Side-chain replacements in a nanobody against ThiI

The target was the thiamine biosynthesis protein ThiI from Gammaproteobacteria.

Target sequence: MKQKDNYITQQLEVIRSFGINDVILDIRTPDEQEESPLLLKNIVMQHLPFYKLSSHFATLDQSKCYLLYCTNGVMSRLQVLYLREQGFNNVKTYYIYD

Starting nanobody sequence: QVQLVESGGGLVQAGGSLRLSCAASGYTSSILVYGWFRQAPGKEREGVAAMMWDSGLSLYADSVKGRFTISRDKGKNTVYLQMDSLKPEDTATYYCAAWYRITPDSAAKQWGQGTQVTVSS

The two are predicted to dock like this:
């Protein structure tokens, strides 16, 4: 019997398929994105660095669910928590795993 | 531009406590977020705790929630990690990280050199 998702070490929600209203929001710095481009299929992607989230998130299409991505999940999780405390519920964390 | 120095690591018995410090120097007025990470031998570096500097808003890895507390002293540009109820699986090199603004449109990340925490049973 295989234990699934029994070990949580900073792992964020593993998403194997995207909903029609999901958007990947890459919150990494421009330098990080250039060094390690995020290449995903079948999903709309946008870039909004973490240091611009507080001033710009409200201007995004609020009918979408934004899946925040960063390399190791710490910044994305922190920013999701911050945005939810500001009243935005259309935000989740995204982690890329095989 | 930013330098981070961790201290406070050491050897402690299971159930014990340690307090890590991360002193920032250099261009510290631009720091937006501090994080604590750890890496055990043969494992990937993982996030432990993080804090937004201005607001103090904090988060924790599930494995340490309720046992570890991140805090700050703004006057000293220092962030702390209070580690209570330590377990052998907390044994790792602990790293401080800071995300800081370079320009209105850019930011960077800096790592400290790490401090060793060893928890014996």
């Amino acid at each position: 019997m295989k234990q699934k998702d029994n070990y949580i070490t900073q792992q964020l929600e593993v998403i194997r398929s995207f909903g029609i209203n999901d958007v990947i929001l890459d919150i990494r710095t421009p330098d990080e994105q250039e060094e390690s481009p995020l290449l995903l299929k079948n999903i709309v992607m946008q870039h909004l660095p973490f240091y611009k989230l507080s001033s710009h998130f409200a201007t995004l299409d609020q009918s979408k669910c934004y899946l925040l991505y960063c390399t190791n999940g710490v910044m994305s999780r922190l920013q999701v928590l911050y945005l939810r405390e500001q009243g935005f519920n259309n935000v989740k964390t995204y982690y890329i795993y095989d | 531009q930013v330098q981070l120095v961790e201290s406070g690591g050491g050897l402690v018995q299971a159930g014990g406590s340690l307090r890590l410090s991360c002193a920032a120097s250099g261009y510290t007025s631009s720091i937006l977020v501090y994080g604590w990470f750890r890496q055990a031998p043969g494992k990937e570096r993982e996030g432990v705790a993080a804090m937004m500097w201005d607001s103090g808003l904090s988060l924790y890895a599930d494995s340490v929630k309720g046992r570890f507390t991140i805090s700050r002293d703004k006057g000293k540009n220092t962030v702390y990690l209070q580690m209570d109820s330590l377990k052998p699986e907390d044994t790792a090199t602990y790293y401080c990280a800071a995300w800081y603004r370079i320009t209105p449109d850019s930011a960077a990340k800096q790592w400290g050199q790490g401090t060793q925490v060893t928890v014996s049973s």

All structures and binding effects described here were computed, not measured.

Design 1. The starting nanobody, as the current lead, received two replacements in CDR3: D to E at position 105 and S to L at position 106 (numbered sequentially, not by an antibody scheme). Both original residues made backbone hydrogen bonds to target Y51, and D105 also formed a salt bridge with target K52. With the pair in place, the binder was predicted to match the current lead, which was retained. E105 kept the interactions of D105, as suited another acidic residue, while the pose shifted and L106 only grazed target P30 and Y51.

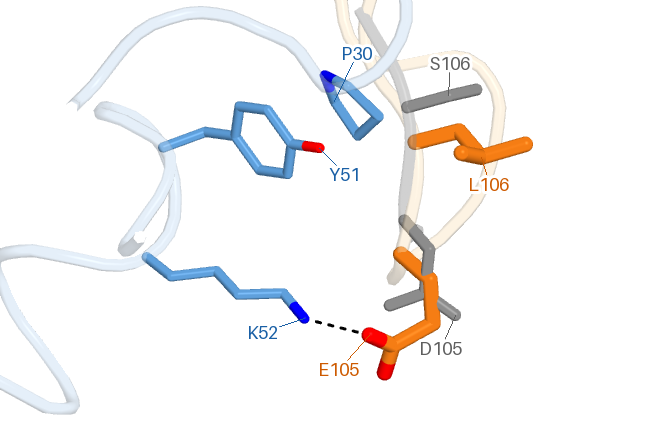
D to E at position 105 and S to L at position 106, with old side chains in gray, new ones in orange, and target P30, Y51 and K52 in blue. Throughout, dashed lines are the polar contacts of just the one model drawn; the text counts only contacts that most of the models share.

Design 2. The next replacement was R to W at position 101 in CDR3, where the arginine lay against target Y51 and hydrogen-bonded to its backbone. For predicted binding, the replacement was detrimental, and it was dropped. No reliable pose emerged. The loss of the arginine's hydrogen bond may have gone uncompensated in this otherwise unchanged binder.

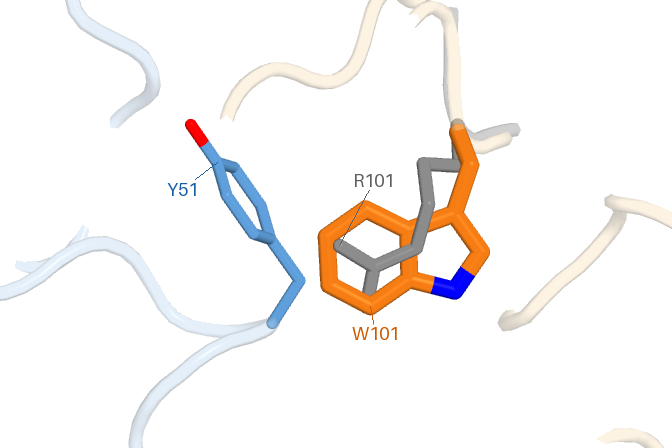
R to W at position 101, shown with target Y51.

Design 3. Two CDR3 replacements were combined, W to I at position 99 and K to H at position 109. W99 had rested against target F50 and M75, whereas K109 only brushed target N72. With these replacements, the binder ranked far below the current lead in the prediction, and neither was kept. The complex could not be modelled with confidence. Removing a broad indole from a hydrophobic patch was a plausible cause, although its effect could not be separated from that of H109.

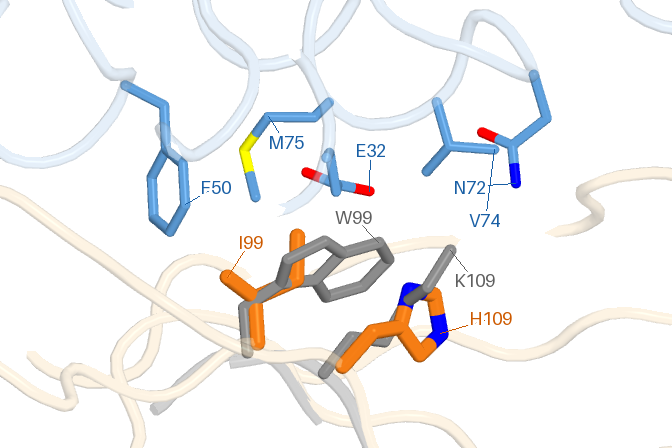
W to I at position 99 and K to H at position 109, laid onto the earlier pose with target E32, F50, N72, V74 and M75.

Design 4. In CDR2, S to N at position 55 altered a residue that had no persistent contact with the target. The replacement appeared to have no effect on computed binding, and the serine stayed. N55 made only glancing contact with target Y82, which suggested that the position was too peripheral for this modest polar change to matter.

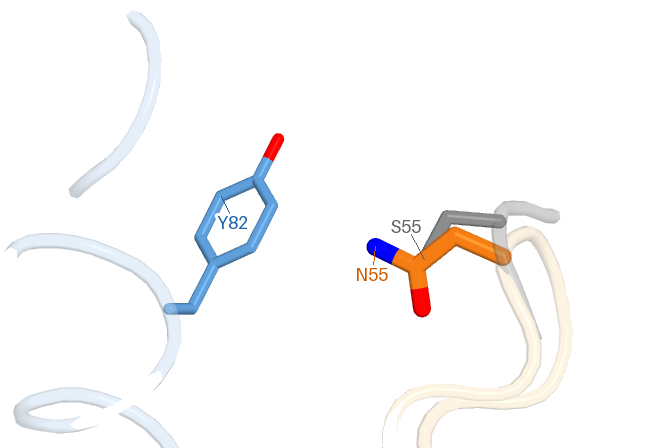
S to N at position 55, shown with target Y82.

Design 5. W to Y at position 99 was paired with D to Q at position 105. In the current lead, W99 contacted target F50 and M75, and D105 bonded to target Y51 and K52. For this variant, binding was expected to be weaker than the current lead's, and it was set aside. There was no dependable pose to inspect. A smaller ring may have covered the hydrophobic patch less well, and a neutral glutamine could not form a salt bridge, but the share of each was unresolved.

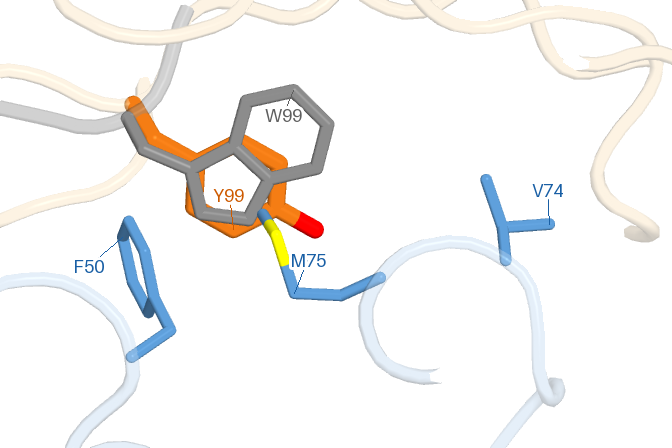
W to Y at position 99, shown with target F50, V74 and M75.

Design 6. R to W at position 101 was combined with A to K at position 108, also in CDR3. R101 had contacted target Y51 and hydrogen-bonded to its backbone, while A108 had no stable partner. With both replacements in place, the binder was predicted to outbind the current lead, and it became the new one. In a shifted pose, W101 lay against target Y51 and K108 against target D31. Binder W99 gained a hydrogen bond to target E32, and binder R45 and K109 gained backbone hydrogen bonds to target N72 and D31, respectively. Binder D105 lost its bonds to target Y51 and K52, and binder V33 lost contact with target L78. Since W101 alone had been unfavorable, K108 made the difference in this background, perhaps by drawing the loop toward the target's acidic helix. Whether it would have helped without W101 was not tested.

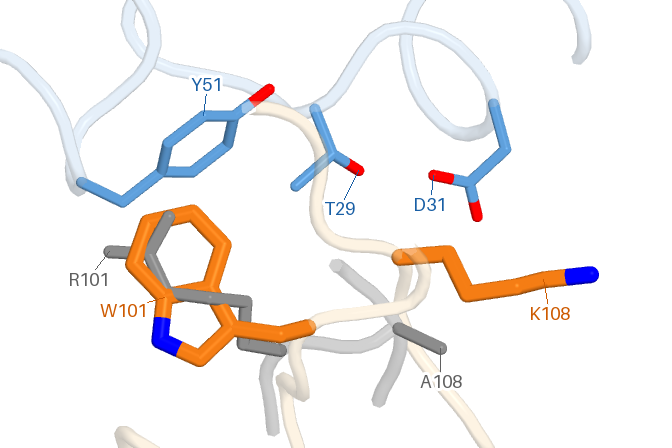
R to W at position 101 and A to K at position 108, shown with target T29, D31 and Y51.

Design 7. L to R at position 32 in CDR1 accompanied L to F at position 57 in CDR2. L32 had touched target F50, and L57 had sat against target L78 and Y82. For modelled binding, the pair was strongly detrimental, and both leucines were retained. The variant had no trustworthy pose. A charge beside an aromatic patch or a rigid ring in a space fitted to leucine could each have disrupted packing.

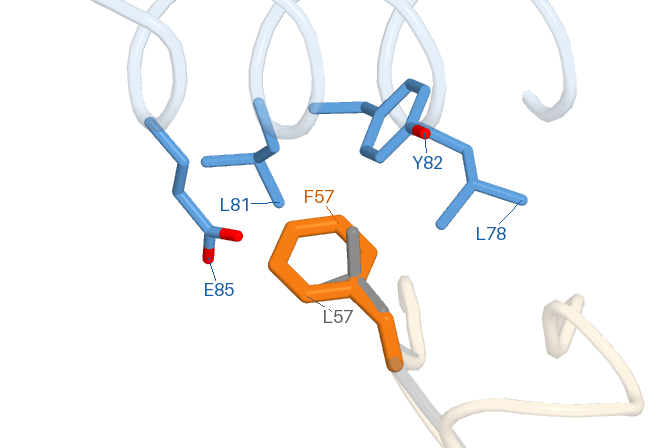
L to F at position 57, laid onto the earlier pose with target L78, L81, Y82 and E85.

Design 8. L to I at position 59 changed a CDR2 residue that lay along a target helix at R77, L78 and L81. With this replacement, the binder ranked above the current lead in predicted binding, and I59 was carried forward. The isoleucine kept target R77 and L78 but exchanged L81 for V74, and binder V33 regained contact with target L78. Because the two side chains were isomers, the gain probably came from shape, with branching nearer the backbone letting the surfaces settle together.

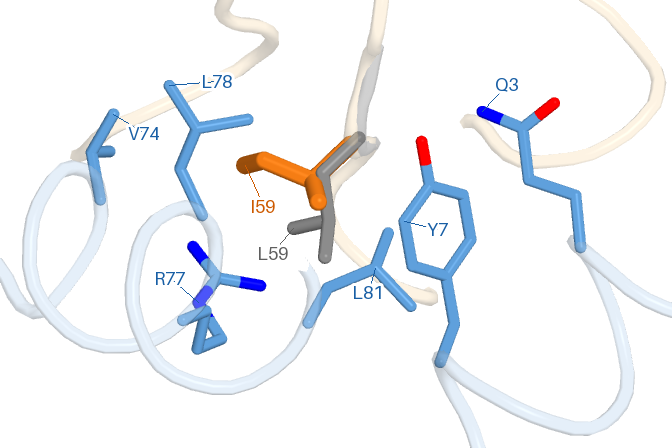
L to I at position 59, with the old binder laid onto the new pose beside target residues including V74, R77, L78 and L81.

Design 9. S to R at position 106 replaced a serine that by then only skimmed target Y51. The replacement appeared to leave computed binding unchanged and was not adopted. R106 reached target P30 and formed a salt bridge with target D31, but binder K109 lost its backbone hydrogen bond to that aspartate, and binder V33 lost contact with target F50. The gains and losses may have cancelled.

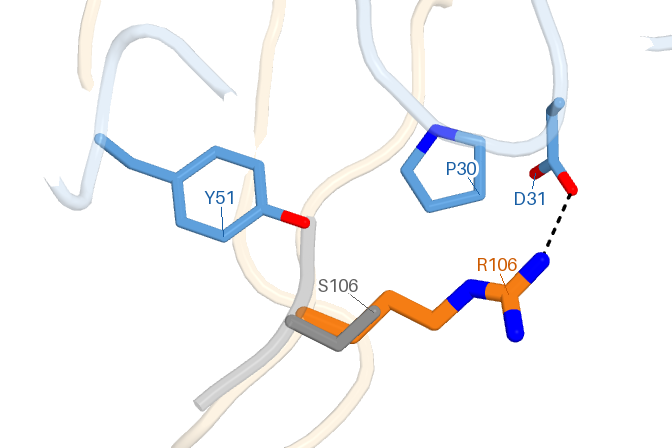
S to R at position 106, shown with target P30, D31 and Y51.

Design 10. I to F at position 59 came with D to Q at position 105. I59 had contacted target V74, R77 and L78, while D105 had only a slight hold on target Y51 and K52. For this variant, binding was expected to be much weaker than the current lead's, and it was discarded. F59 kept the isoleucine's partners and added target L81, and Q105 remained marginal. Elsewhere, hydrogen bonds from binder Y60 to target R77 and from binder W99 to target E32 disappeared, as did the contact of binder V33 with target F50. The larger ring may have wedged the surfaces apart, though the loss of charge at position 105 could also have contributed.

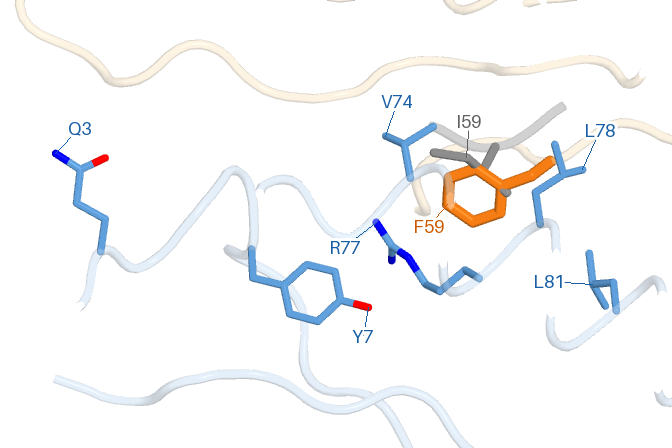
I to F at position 59, shown with target residues including V74, R77, L78 and L81.

Design 11. D to N at position 105 removed the charge from a residue in faint contact with target Y51 and K52. With N105 in place, the binder was predicted to underperform the current lead, so the aspartate stayed. The asparagine touched the same residues just as lightly, while binder V33 lost target F50 and binder K109 lost its backbone hydrogen bond to target D31. The local contacts did not explain the result.

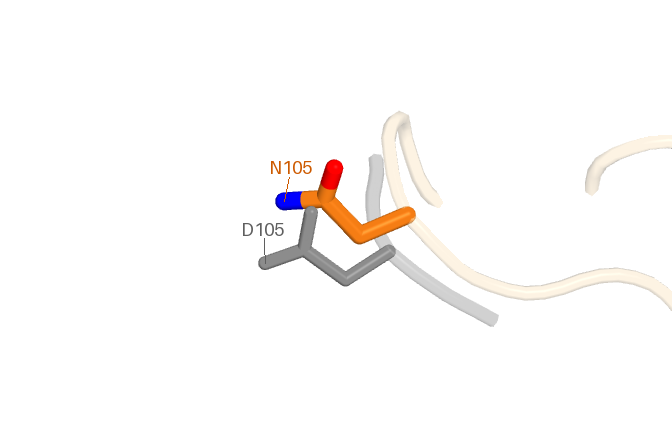
D to N at position 105, with no target residue close enough to be drawn.

Design 12. A to Q at position 107 lengthened a CDR3 side chain that sat directly against target Y51. For predicted binding, the replacement was severely detrimental, and it was rejected. The binder could not be placed reliably on the target. The alanine's methyl group probably occupied a tight space that could not accept a longer, polar side chain.

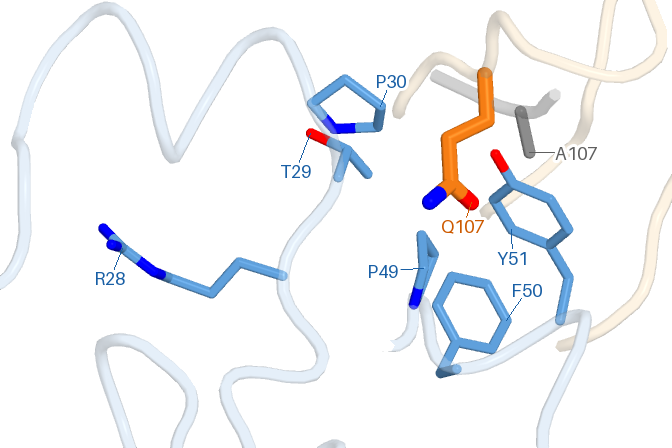
A to Q at position 107, shown with target R28, T29, P30, P49, F50 and Y51.

Design 13. I to A at position 59 shortened the side chain that met target V74, R77 and L78. With this replacement, the binder ranked above the current lead in the computation and took its place. A59 still touched target R77 and L78, and a hydrogen bond appeared between the backbones of binder framework residue G47 and target N72. Less bulk probably allowed a closer approach, a reading consistent with the leucine, isoleucine and phenylalanine designs.

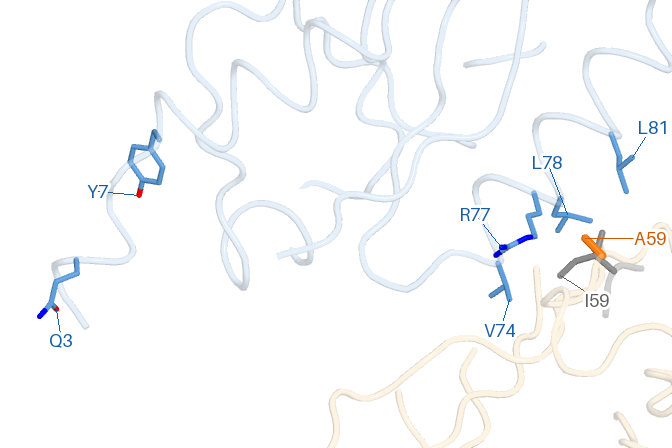
I to A at position 59, shown with target residues including V74, R77, L78 and L81.

Design 14. L to Q at position 32 was combined with S to K at position 106. L32 had rested on target F50, and S106 had grazed target Y51. Together the replacements appeared to impair modelled binding, and neither was kept. Q32 only brushed target F50 and Y51, binder V33 lost target F50, and binder W99 lost both its packing and its hydrogen bond with target E32. K106 formed a salt bridge with target D31, and binder D105 recovered its backbone hydrogen bond to target Y51. Poorer hydrophobic cover of F50 may have outweighed these polar gains, although neither replacement was tested alone.

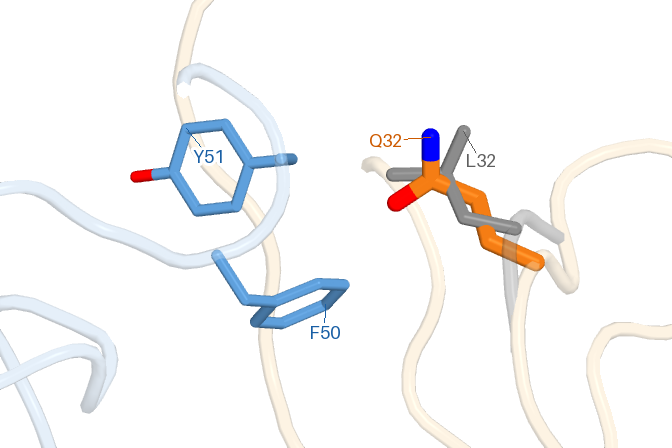
L to Q at position 32, shown with target F50 and Y51.

Design 15. D to N at position 105 was made in the current lead carrying A59, where the aspartate still lay at the fringe of target Y51 and K52. For this variant, binding was expected to be on par with the current lead's, and D105 remained. N105 made the same slight contacts, and nothing was lost elsewhere. The contrast with design 11 suggested that the cost of this replacement depended on the rest of the interface.

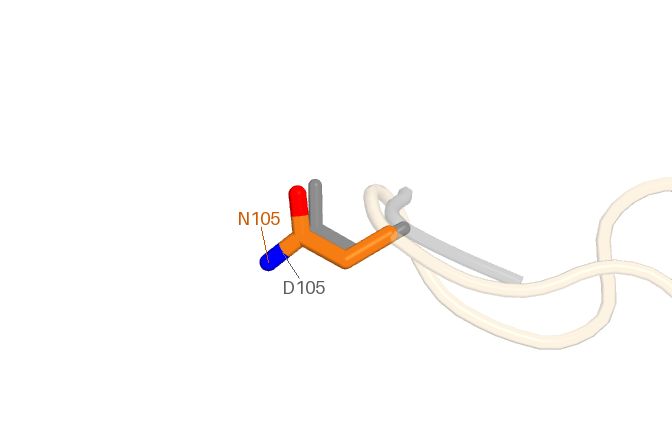
D to N at position 105, with no target residue near enough to appear.

Design 16. L to V at position 57 shortened a CDR2 side chain that spanned target L78, L81, Y82 and E85. With V57 in place, the binder was predicted to underperform the current lead, and the leucine was kept. The valine reached only target L78, and the backbone hydrogen bond between binder G47 and target N72 was lost. This position apparently needed the leucine's reach along the helix.

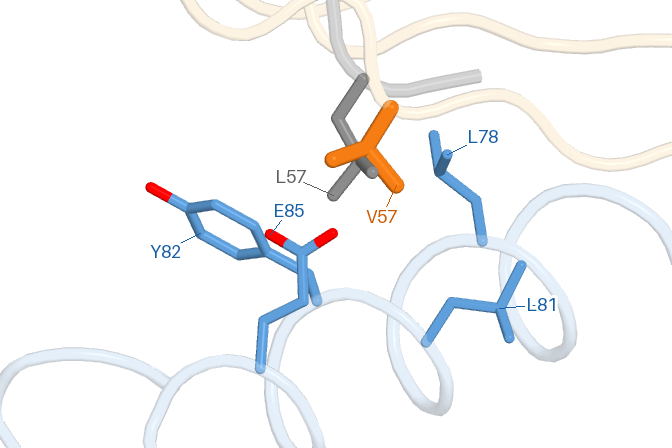
L to V at position 57, shown with target L78, L81, Y82 and E85.

The best binder overall was design 13, which had a confidently modelled interface and was predicted to bind far better than the starting nanobody. Its net replacements were L to A at position 59, R to W at position 101 and A to K at position 108.

Final sequence: QVQLVESGGGLVQAGGSLRLSCAASGYTSSILVYGWFRQAPGKEREGVAAMMWDSGLSAYADSVKGRFTISRDKGKNTVYLQMDSLKPEDTATYYCAAWYWITPDSAKKQWGQGTQVTVSS

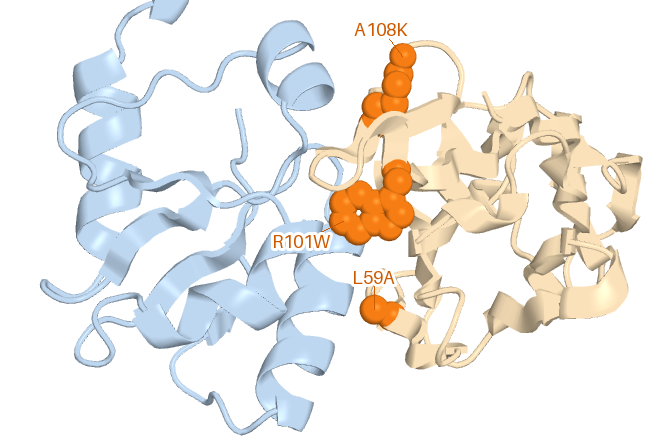
The whole final complex, with the target in pale blue, the binder in pale orange and the side chains that differ from the start as orange spheres.

The predictions favored a binder that covered two largely hydrophobic regions of the target. Around target F50, Y51 and M75, they favored nonpolar L32 and V33, a large aromatic W99 and a small A107 on the binder. Along the target helix from V74 to E85, binder F37, A50, M52 and L57 supplied the packing, with leucine's length preferred at position 57 and alanine's small size at position 59. Polar contacts bordered these regions: binder R45 and G47 made backbone hydrogen bonds to target N72, and binder K109 formed salt bridges with target E32 and E35. Binder W101 against target Y51 was favored only in company with K108.

The predictions disfavored a shorter side chain at binder position 57 and a longer, polar one at position 107. Less certainly, because the replacements came in pairs, they also disfavored polarity at position 32, an aromatic ring at position 57 or 59, and a smaller residue at position 99. A salt bridge from position 106 brought no predicted gain in either design that formed it, and in both, established contacts were lost elsewhere.